# Mutating a minibinder against a bacterial antitoxin

The binder covers a mostly helical surface of its target, a bacterial antitoxin, where aromatic and aliphatic side chains lie among polar and charged ones. The 92-residue minibinder meets this surface with helix 3, helix 4 and the loop between them.

Target sequence: MDRSEKKLLFDISTAIENIENYIGPQKVFEEYDSNAMLQDAVERNIEIIGEAVNRLLGINPDIKITNSRRIVDARNKIIHGYDTIENSQIWGIIIIHLPVLKAEVDHLLAK

Starting binder: MSEEEEVLEEFKNLPIEGQKKPFDIIITAAKKYGQIDEEDAGQIIEAAKSIKSKEDLYYFFEDFLDFFEDEFDESVYDRLLERILEVLRRAQ

This is the structural model for those sequences.
Amino acid sequence: MDRSEKKLLFDISTAIENIENYIGPQKVFEEYDSNAMLQDAVERNIEIIGEAVNRLLGINPDIKITNSRRIVDARNKIIHGYDTIENSQIWGIIIIHLPVLKAEVDHLLAK
Amino acid sequence: MSEEEEVLEEFKNLPIEGQKKPFDIIITAAKKYGQIDEEDAGQIIEAAKSIKSKEDLYYFFEDFLDFFEDEFDESVYDRLLERILEVLRRAQ
Repeated sequence: MDRSEKKLLFDISTAIENIENYIGPQKVFEEYDSNAMLQDAVERNIEIIGEAVNRLLGINPDIKITNSRRIVDARNKIIHGYDTIENSQIWGIIIIHLPVLKAEVDHLLAK
Repeated sequence: MSEEEEVLEEFKNLPIEGQKKPFDIIITAAKKYGQIDEEDAGQIIEAAKSIKSKEDLYYFFEDFLDFFEDEFDESVYDRLLERILEVLRRAQ
């Protein structure tokens, strides 16, 4: 695995950790949904993850990460500004998609 | 209308208490086939419980279906959708 791939994987892992830290261990949707500053911080890190995943797939299309499409789609909606993404859709990414992605990324980084 | 679209339509029309059962059906299968572990299953269930509005739970469920569509063989996913649709129609 080359140095560019490791950098991108590390950026993904770090951004997921940031989101986990911001959301907190209780993972309560209402706390997320009522806090615009928290929403902005999470969305920023999803943008980082989505961009890093895009670049990673460009370098190594055969890399073993799953469900990357949903995260990239969310990043595209956030940056375009014409489509709104609902907070509950972001919540689905945080709770359902990111833990699987983090496990895959951390596994690849341990090789 | 696809079967997934039928499920989403029926889901949207239920009271919020009736909207929680479809999560259990898919999570049970996902654990059985090794797609998720017990900790992830628990976090998904608790996250769904923390959502208080039907509209927010609908969008969360849409993302949930999208994730598990990719995780299951097509035939398994289609059978799960049929089971979910049956449960949702009975709850009407």

All structures and binding effects here are computed and would need experiments to confirm them. Each step mutates the working design, meaning the best binder so far.

## Step 1: F67E

Q: Is F67E tolerated without loss of predicted affinity?

A: No, predicted affinity falls. In helix 4, the binder's F67 rests against target N67, I96, H97 and V100. The glutamate variant has no reliable modelled pose, probably because a charge suits this largely nonpolar patch poorly. F67 stays.

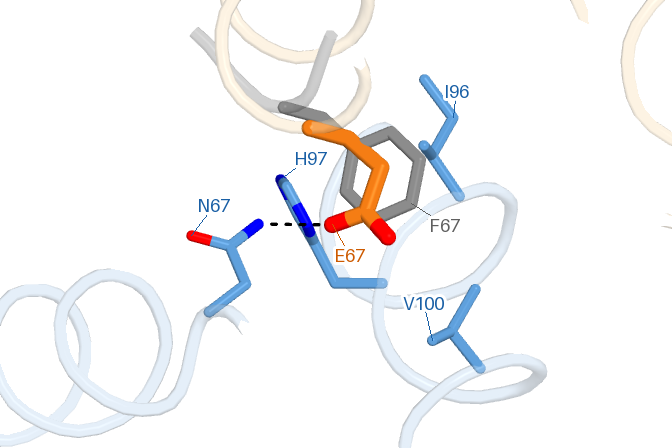
F67E beside target N67, I96, H97 and V100, with the old side chain gray, the new one orange and target residues blue. Each close-up shows one of several predicted models, with close polar atoms joined by dashes; the text follows the consensus of the predictions, so the two can differ.

## Step 2: A47K+E71N

Q: Does A47K+E71N weaken the modelled interaction?

A: Yes, the modelled interaction weakens, and both mutations are dropped. Binder A47 in helix 3 touches target I95, while E71 in helix 4 hydrogen-bonds to target N67. The variant cannot be placed with confidence. Lysine may crowd the alanine's site, but neither mutation is tested alone.

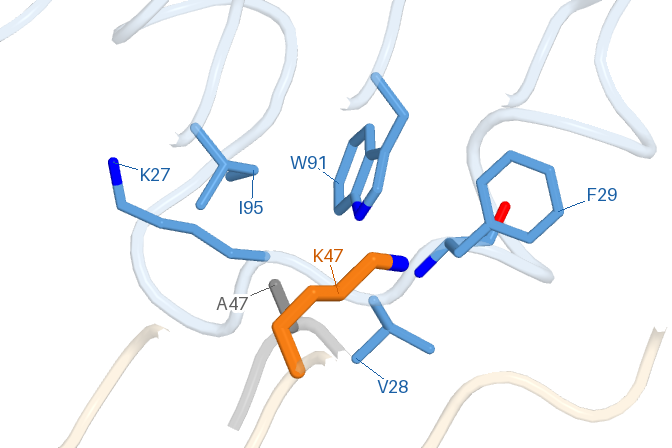
A47K, laid onto the earlier design's pose, near target F29, W91 and I95.

## Step 3: I51V

Q: Is I51V a favourable change for binding?

A: No, it is predicted to be unfavourable and is discarded. The binder's loop residue I51 lies against target F29 and W91. Valine gives no dependable pose, perhaps because it is too short to reach both rings well.

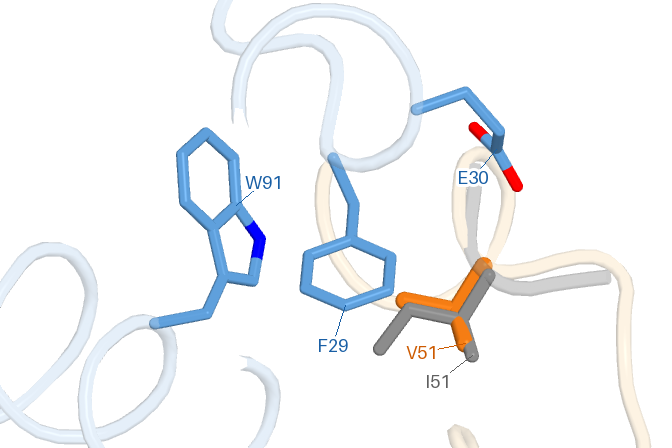
I51V with target F29, E30 and W91.

## Step 4: D70S

Q: Is the D70S variant worse at binding than the working design?

A: Yes, it is predicted to be worse, so D70 remains. This helix 4 aspartate touches target N67, and the serine variant's placement is uncertain. That contact alone does not explain the loss.

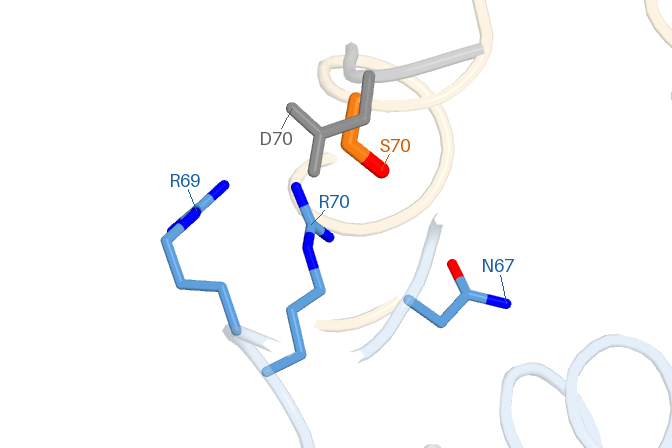
D70S with target N67, R69 and R70.

## Step 5: I51F

Q: Can the binder take I51F without losing affinity?

A: Yes, and predicted affinity improves greatly. Phenylalanine meets the same target residues as isoleucine, F29 and W91, although binder S50 loses its hydrogen bond to the backbone of target F29. A broad ring plausibly fits this aromatic pair better than a branched side chain does. I51F is kept.

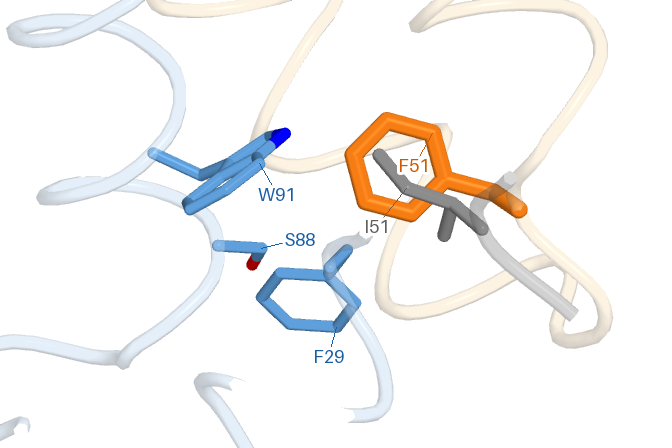
I51F with target F29, S88 and W91.

## Step 6: E46R+E55R

Q: Does E46R+E55R weaken the interaction?

A: No, the computed interaction tightens, and both mutations carry forward. Neither glutamate has a steady partner on the target. Now R46 in helix 3 hydrogen-bonds to the backbone of target Q26, and R55 in helix 4 forms a salt bridge with target E86. Either or both could supply the gain.

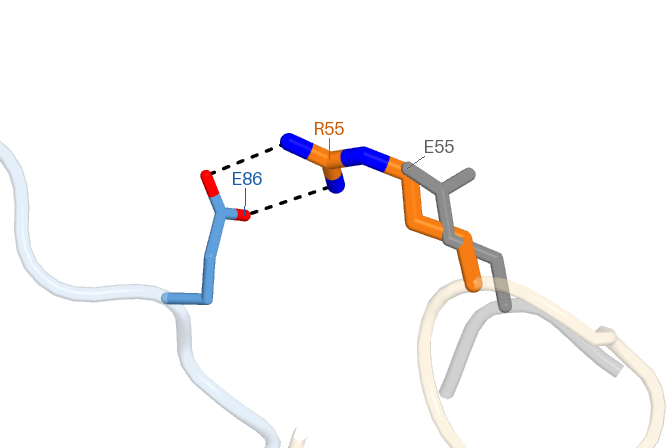
E55R with target E86.

## Step 7: K52Y+D70E

Q: Does K52Y+D70E favour binding?

A: No, the pair is predicted to be strongly unfavourable and is dropped. The binder's loop residue K52 only grazes target E30, while binder D70 touches target N67. No trustworthy pose emerges, and these modest contacts leave the large loss unexplained.

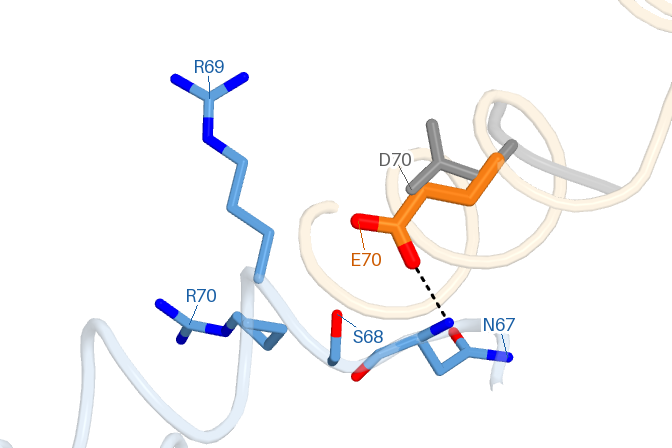
D70E with target N67, S68, R69 and R70.

## Step 8: F51L+R55W

Q: Does the F51L+R55W variant bind worse than the working design?

A: Yes, it is predicted to bind far worse and is set aside. Binder F51 nestles against target F29, S88 and W91, and binder R55 pairs with target E86. The variant, which cannot be reliably positioned, gives up both that ring and that charge, so either may matter.

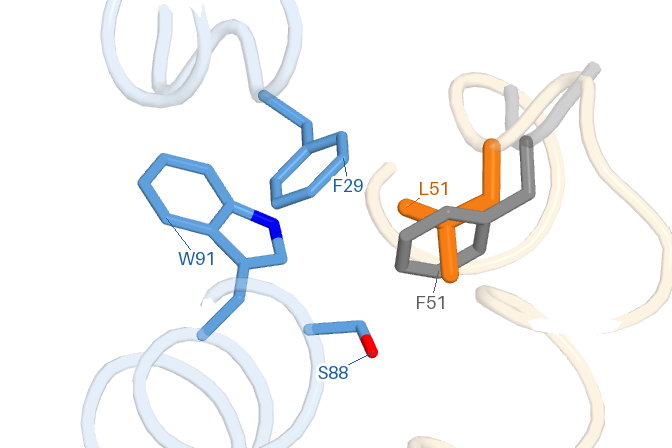
F51L with target F29, S88 and W91.

## Step 9: D40T+R46Y

Q: Is D40T+R46Y tolerated without loss of affinity?

A: No, computed affinity drops, and neither is kept. In helix 3, D40 skims target P99, and threonine merely brushes target I95, I96 and P99. Binder Y46 trades arginine's hydrogen bond to the target Q26 backbone for faint contact with Q26, K27 and V28, a possible source of the loss.

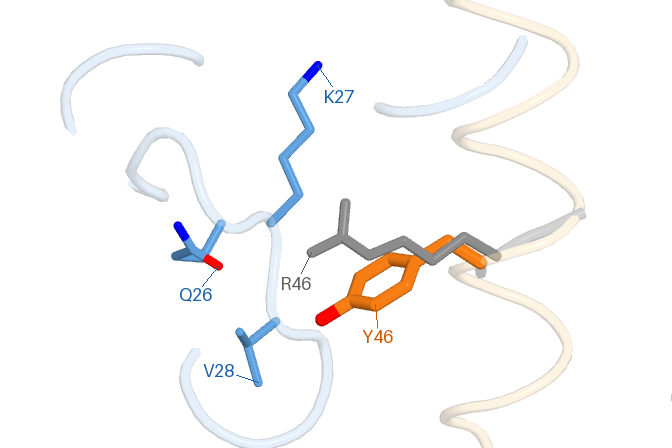
R46Y with target Q26, K27 and V28.

## Step 10: D63E

Q: Does D63E loosen the binder's hold on the target?

A: No, the modelled interaction tightens, and D63E joins the working design. In helix 4, glutamate preserves aspartate's salt bridge with target R70, hydrogen-bonds to target Q89 and lies against Q89 and G92. Its extra methylene apparently adds useful reach with the same charge.

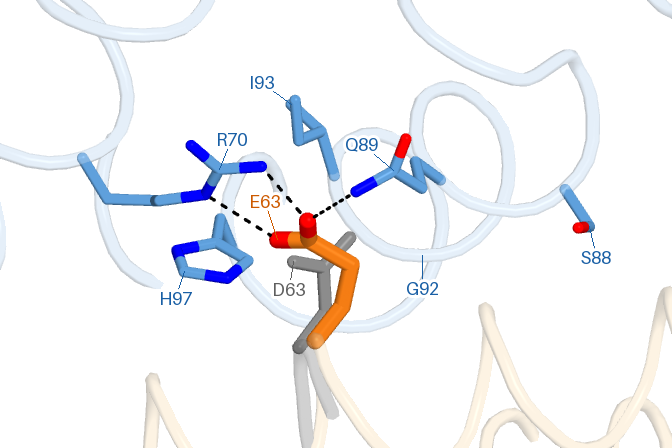
D63E with target R70, Q89, G92 and H97.

## Step 11: F60V

Q: Is F60V a favourable mutation?

A: No, predicted binding suffers greatly, so F60 stays. From helix 4, its ring covers target W91, G92, I95 and I96, whereas valine reaches only target S88. Binder I44 also loses target I96. Glycine has no side chain, so target G92 probably leaves a hollow that valine cannot fill, despite new contacts elsewhere.

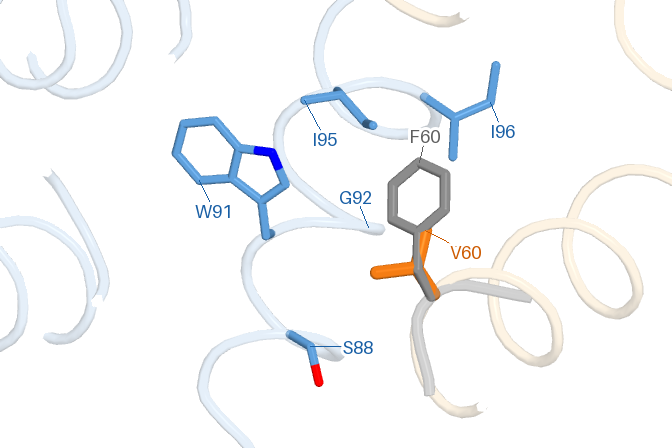
F60V with target S88, W91, G92, I95 and I96.

## Step 12: Y59N+F67L

Q: Is the Y59N+F67L variant a poorer binder than the working design?

A: Yes, it is predicted to be poorer and is not kept. In helix 4, Y59 leans on target E86 and Q89, while asparagine hydrogen-bonds to target E86 and S88. Binder L67 retains target I96 and V100 but loses N67 and H97, and binder A47 parts from target I95. The lost packing may outweigh the new bonds.

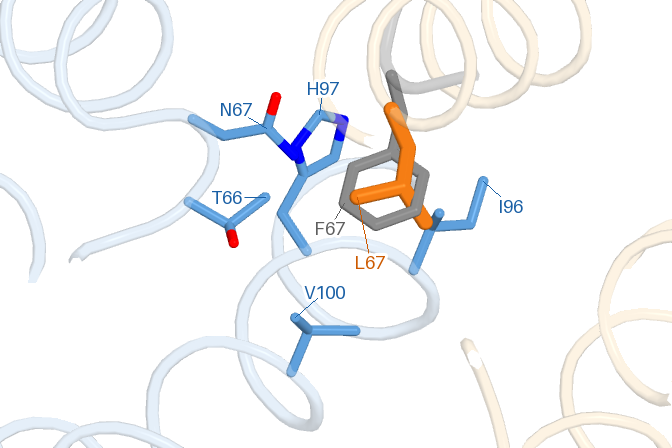
F67L with target N67, I96, H97 and V100.

## Step 13: F60E

Q: Is affinity preserved with F60E?

A: No, predicted affinity falls sharply, and the mutation is rejected. Replacing the ring that covers target W91, G92, I95 and I96 leaves no credible pose. Together with F60V, this suggests that the site needs both bulk and nonpolar character.

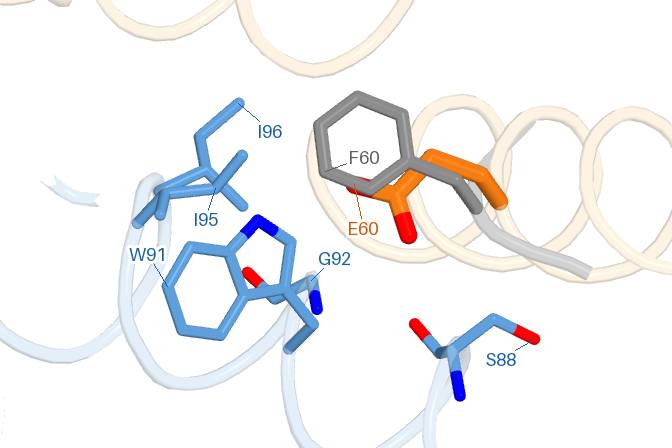
F60E with target W91, G92, I95 and I96.

## Step 14: F51D+F67W

Q: Does F51D+F67W weaken the interaction?

A: Yes, the computed interaction is far weaker, so both phenylalanines stay. Binder F51 contacts target F29 and S88, and binder F67 contacts target N67, I96, H97 and V100. The variant's pose is unresolved. Aspartate may suit the aromatic patch poorly, or tryptophan may be too bulky, but their effects cannot be separated.

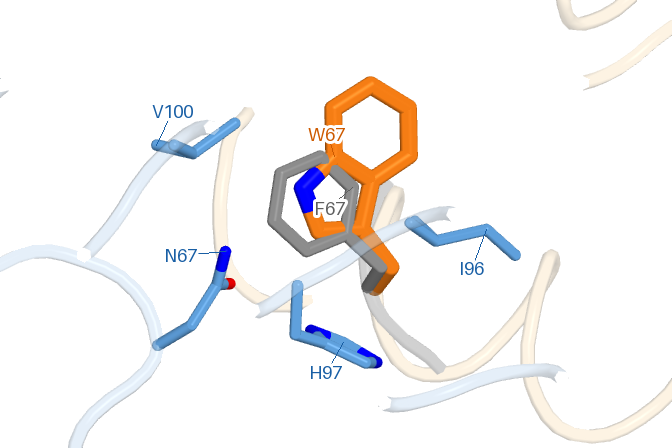
F67W with target N67, I96, H97 and V100.

## Step 15: D40L+Y59N

Q: Is D40L+Y59N favourable for binding?

A: Yes, it is predicted to be favourable, and both are adopted. Binder L40 settles against target P99, which aspartate hardly reaches. Binder N59 again replaces tyrosine's packing on target E86 with hydrogen bonds to E86 and S88, and binder E63 gains one to target H97. This hints that F67L causes the loss in step 12, although Y59N is never tested alone.

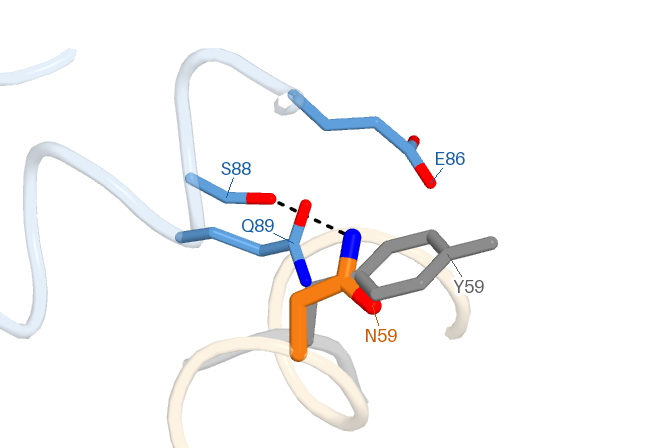
Y59N with target E86, S88 and Q89.

## Step 16: E63N+E71P

Q: Is the E63N+E71P variant worse at binding than the working design?

A: Yes, its predicted binding is worse, and it is discarded. Binder N63 keeps glutamate's contacts with target G92 and H97 and adds a hydrogen bond to the target Q89 backbone. Binder P71 removes a like charge near target E104 but makes no lasting contact. Binder D70 loses a salt bridge with target R69. That loss, or proline disturbing helix 4, could be responsible.

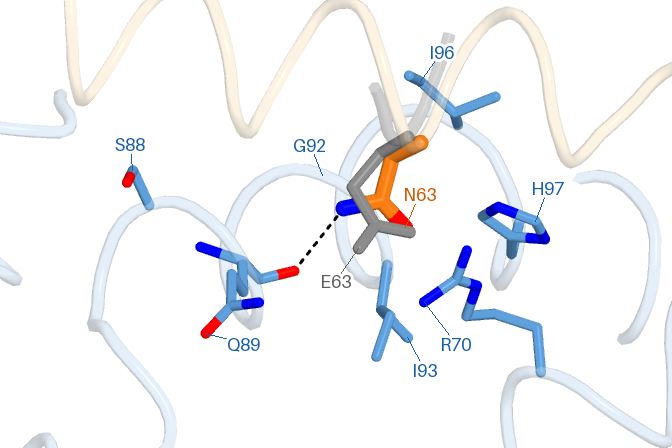
E63N with target Q89, G92 and H97.

## Step 17: D66K+E71L

Q: Is D66K+E71L tolerated without loss of affinity?

A: Yes, predicted affinity even improves, and both carry forward. In helix 4, K66 lies along target R70, which aspartate only grazes. Binder L71 finds no steady partner but may relieve repulsion from target E104. Binder E69 gains a salt bridge with target R70, and binder Q43 touches target I95 and hydrogen-bonds to its backbone, so the benefit may be partly indirect.

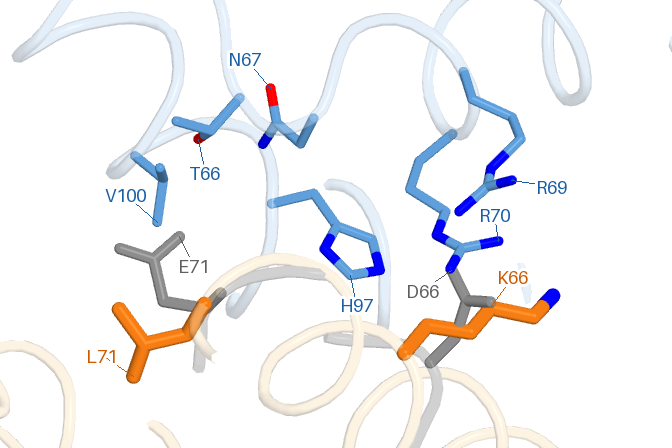
D66K+E71L with target N67, R69, R70 and H97.

## Step 18: D56Q+E63Y

Q: Does D56Q+E63Y weaken binding?

A: Yes, modelled binding weakens greatly, and neither is retained. In helix 4, Q56 still touches target F29 and S88 and removes a like charge near target D33, but bonds to S88 through backbone instead of side chain. Binder Y63 keeps target G92 and H97 and adds R70 and I93, while binder Q43 loses target I95. The contacts do not readily explain so large a loss.

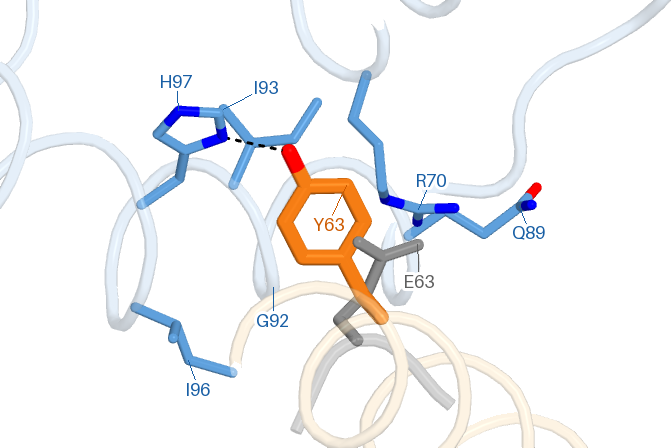
E63Y with target R70, G92, I93 and H97.

## Step 19: E63R+D70E

Q: Is E63R+D70E a favourable change?

A: No, it is predicted to be highly unfavourable and is dropped. Binder R63 touches target Q89, G92 and I93 but lacks glutamate's hydrogen bonds to H97. Binder E70 bonds to the target N67 backbone but loses aspartate's salt bridge with target R70. Binder Q43 again loses target I95. Both mutations may contribute.

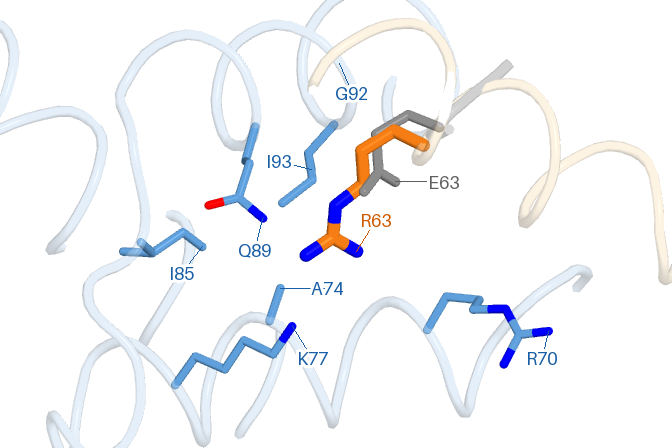
E63R with target R70, Q89, G92 and I93.

## The resulting design

The best design comes from step 17 and carries D40L+E46R+I51F+E55R+Y59N+D63E+D66K+E71L. It is predicted to bind far better than the start, with a confidently modelled interface.

Final binder: MSEEEEVLEEFKNLPIEGQKKPFDIIITAAKKYGQIDEELAGQIIRAAKSFKSKRDLYNFFEEFLKFFEDLFDESVYDRLLERILEVLRRAQ

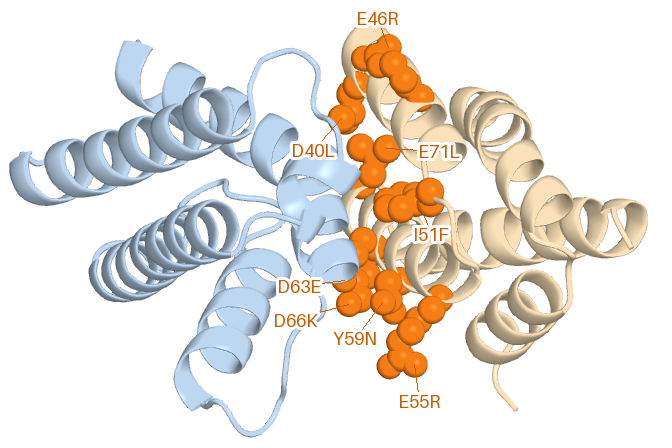
The final complex, with the target pale blue, the binder pale orange and side chains that differ from the start as orange spheres.

## What this target wants from a binder

The predictions favour phenylalanine at three binder positions: 51 against target F29 and W91, 60 over target G92, I95 and I96, and 67 against target I96 and V100. Binder L40, I44 and A47 extend this nonpolar face.

Around it, they favour matched polar groups. Glutamate at binder position 63, which ends up hydrogen-bonded to target H97, has support from a single mutation, as does aspartate over serine at binder position 70. Binder R55 and N59, facing target E86, appear in successful pairs, as do binder L40, R46, K66 and L71, so their individual value is less certain.

The predictions argue against valine at binder positions 51 and 60 and glutamate at 60 and 67. Every pair that replaces one of the three phenylalanines, E63 or D70 also fares worse, even where new contacts form.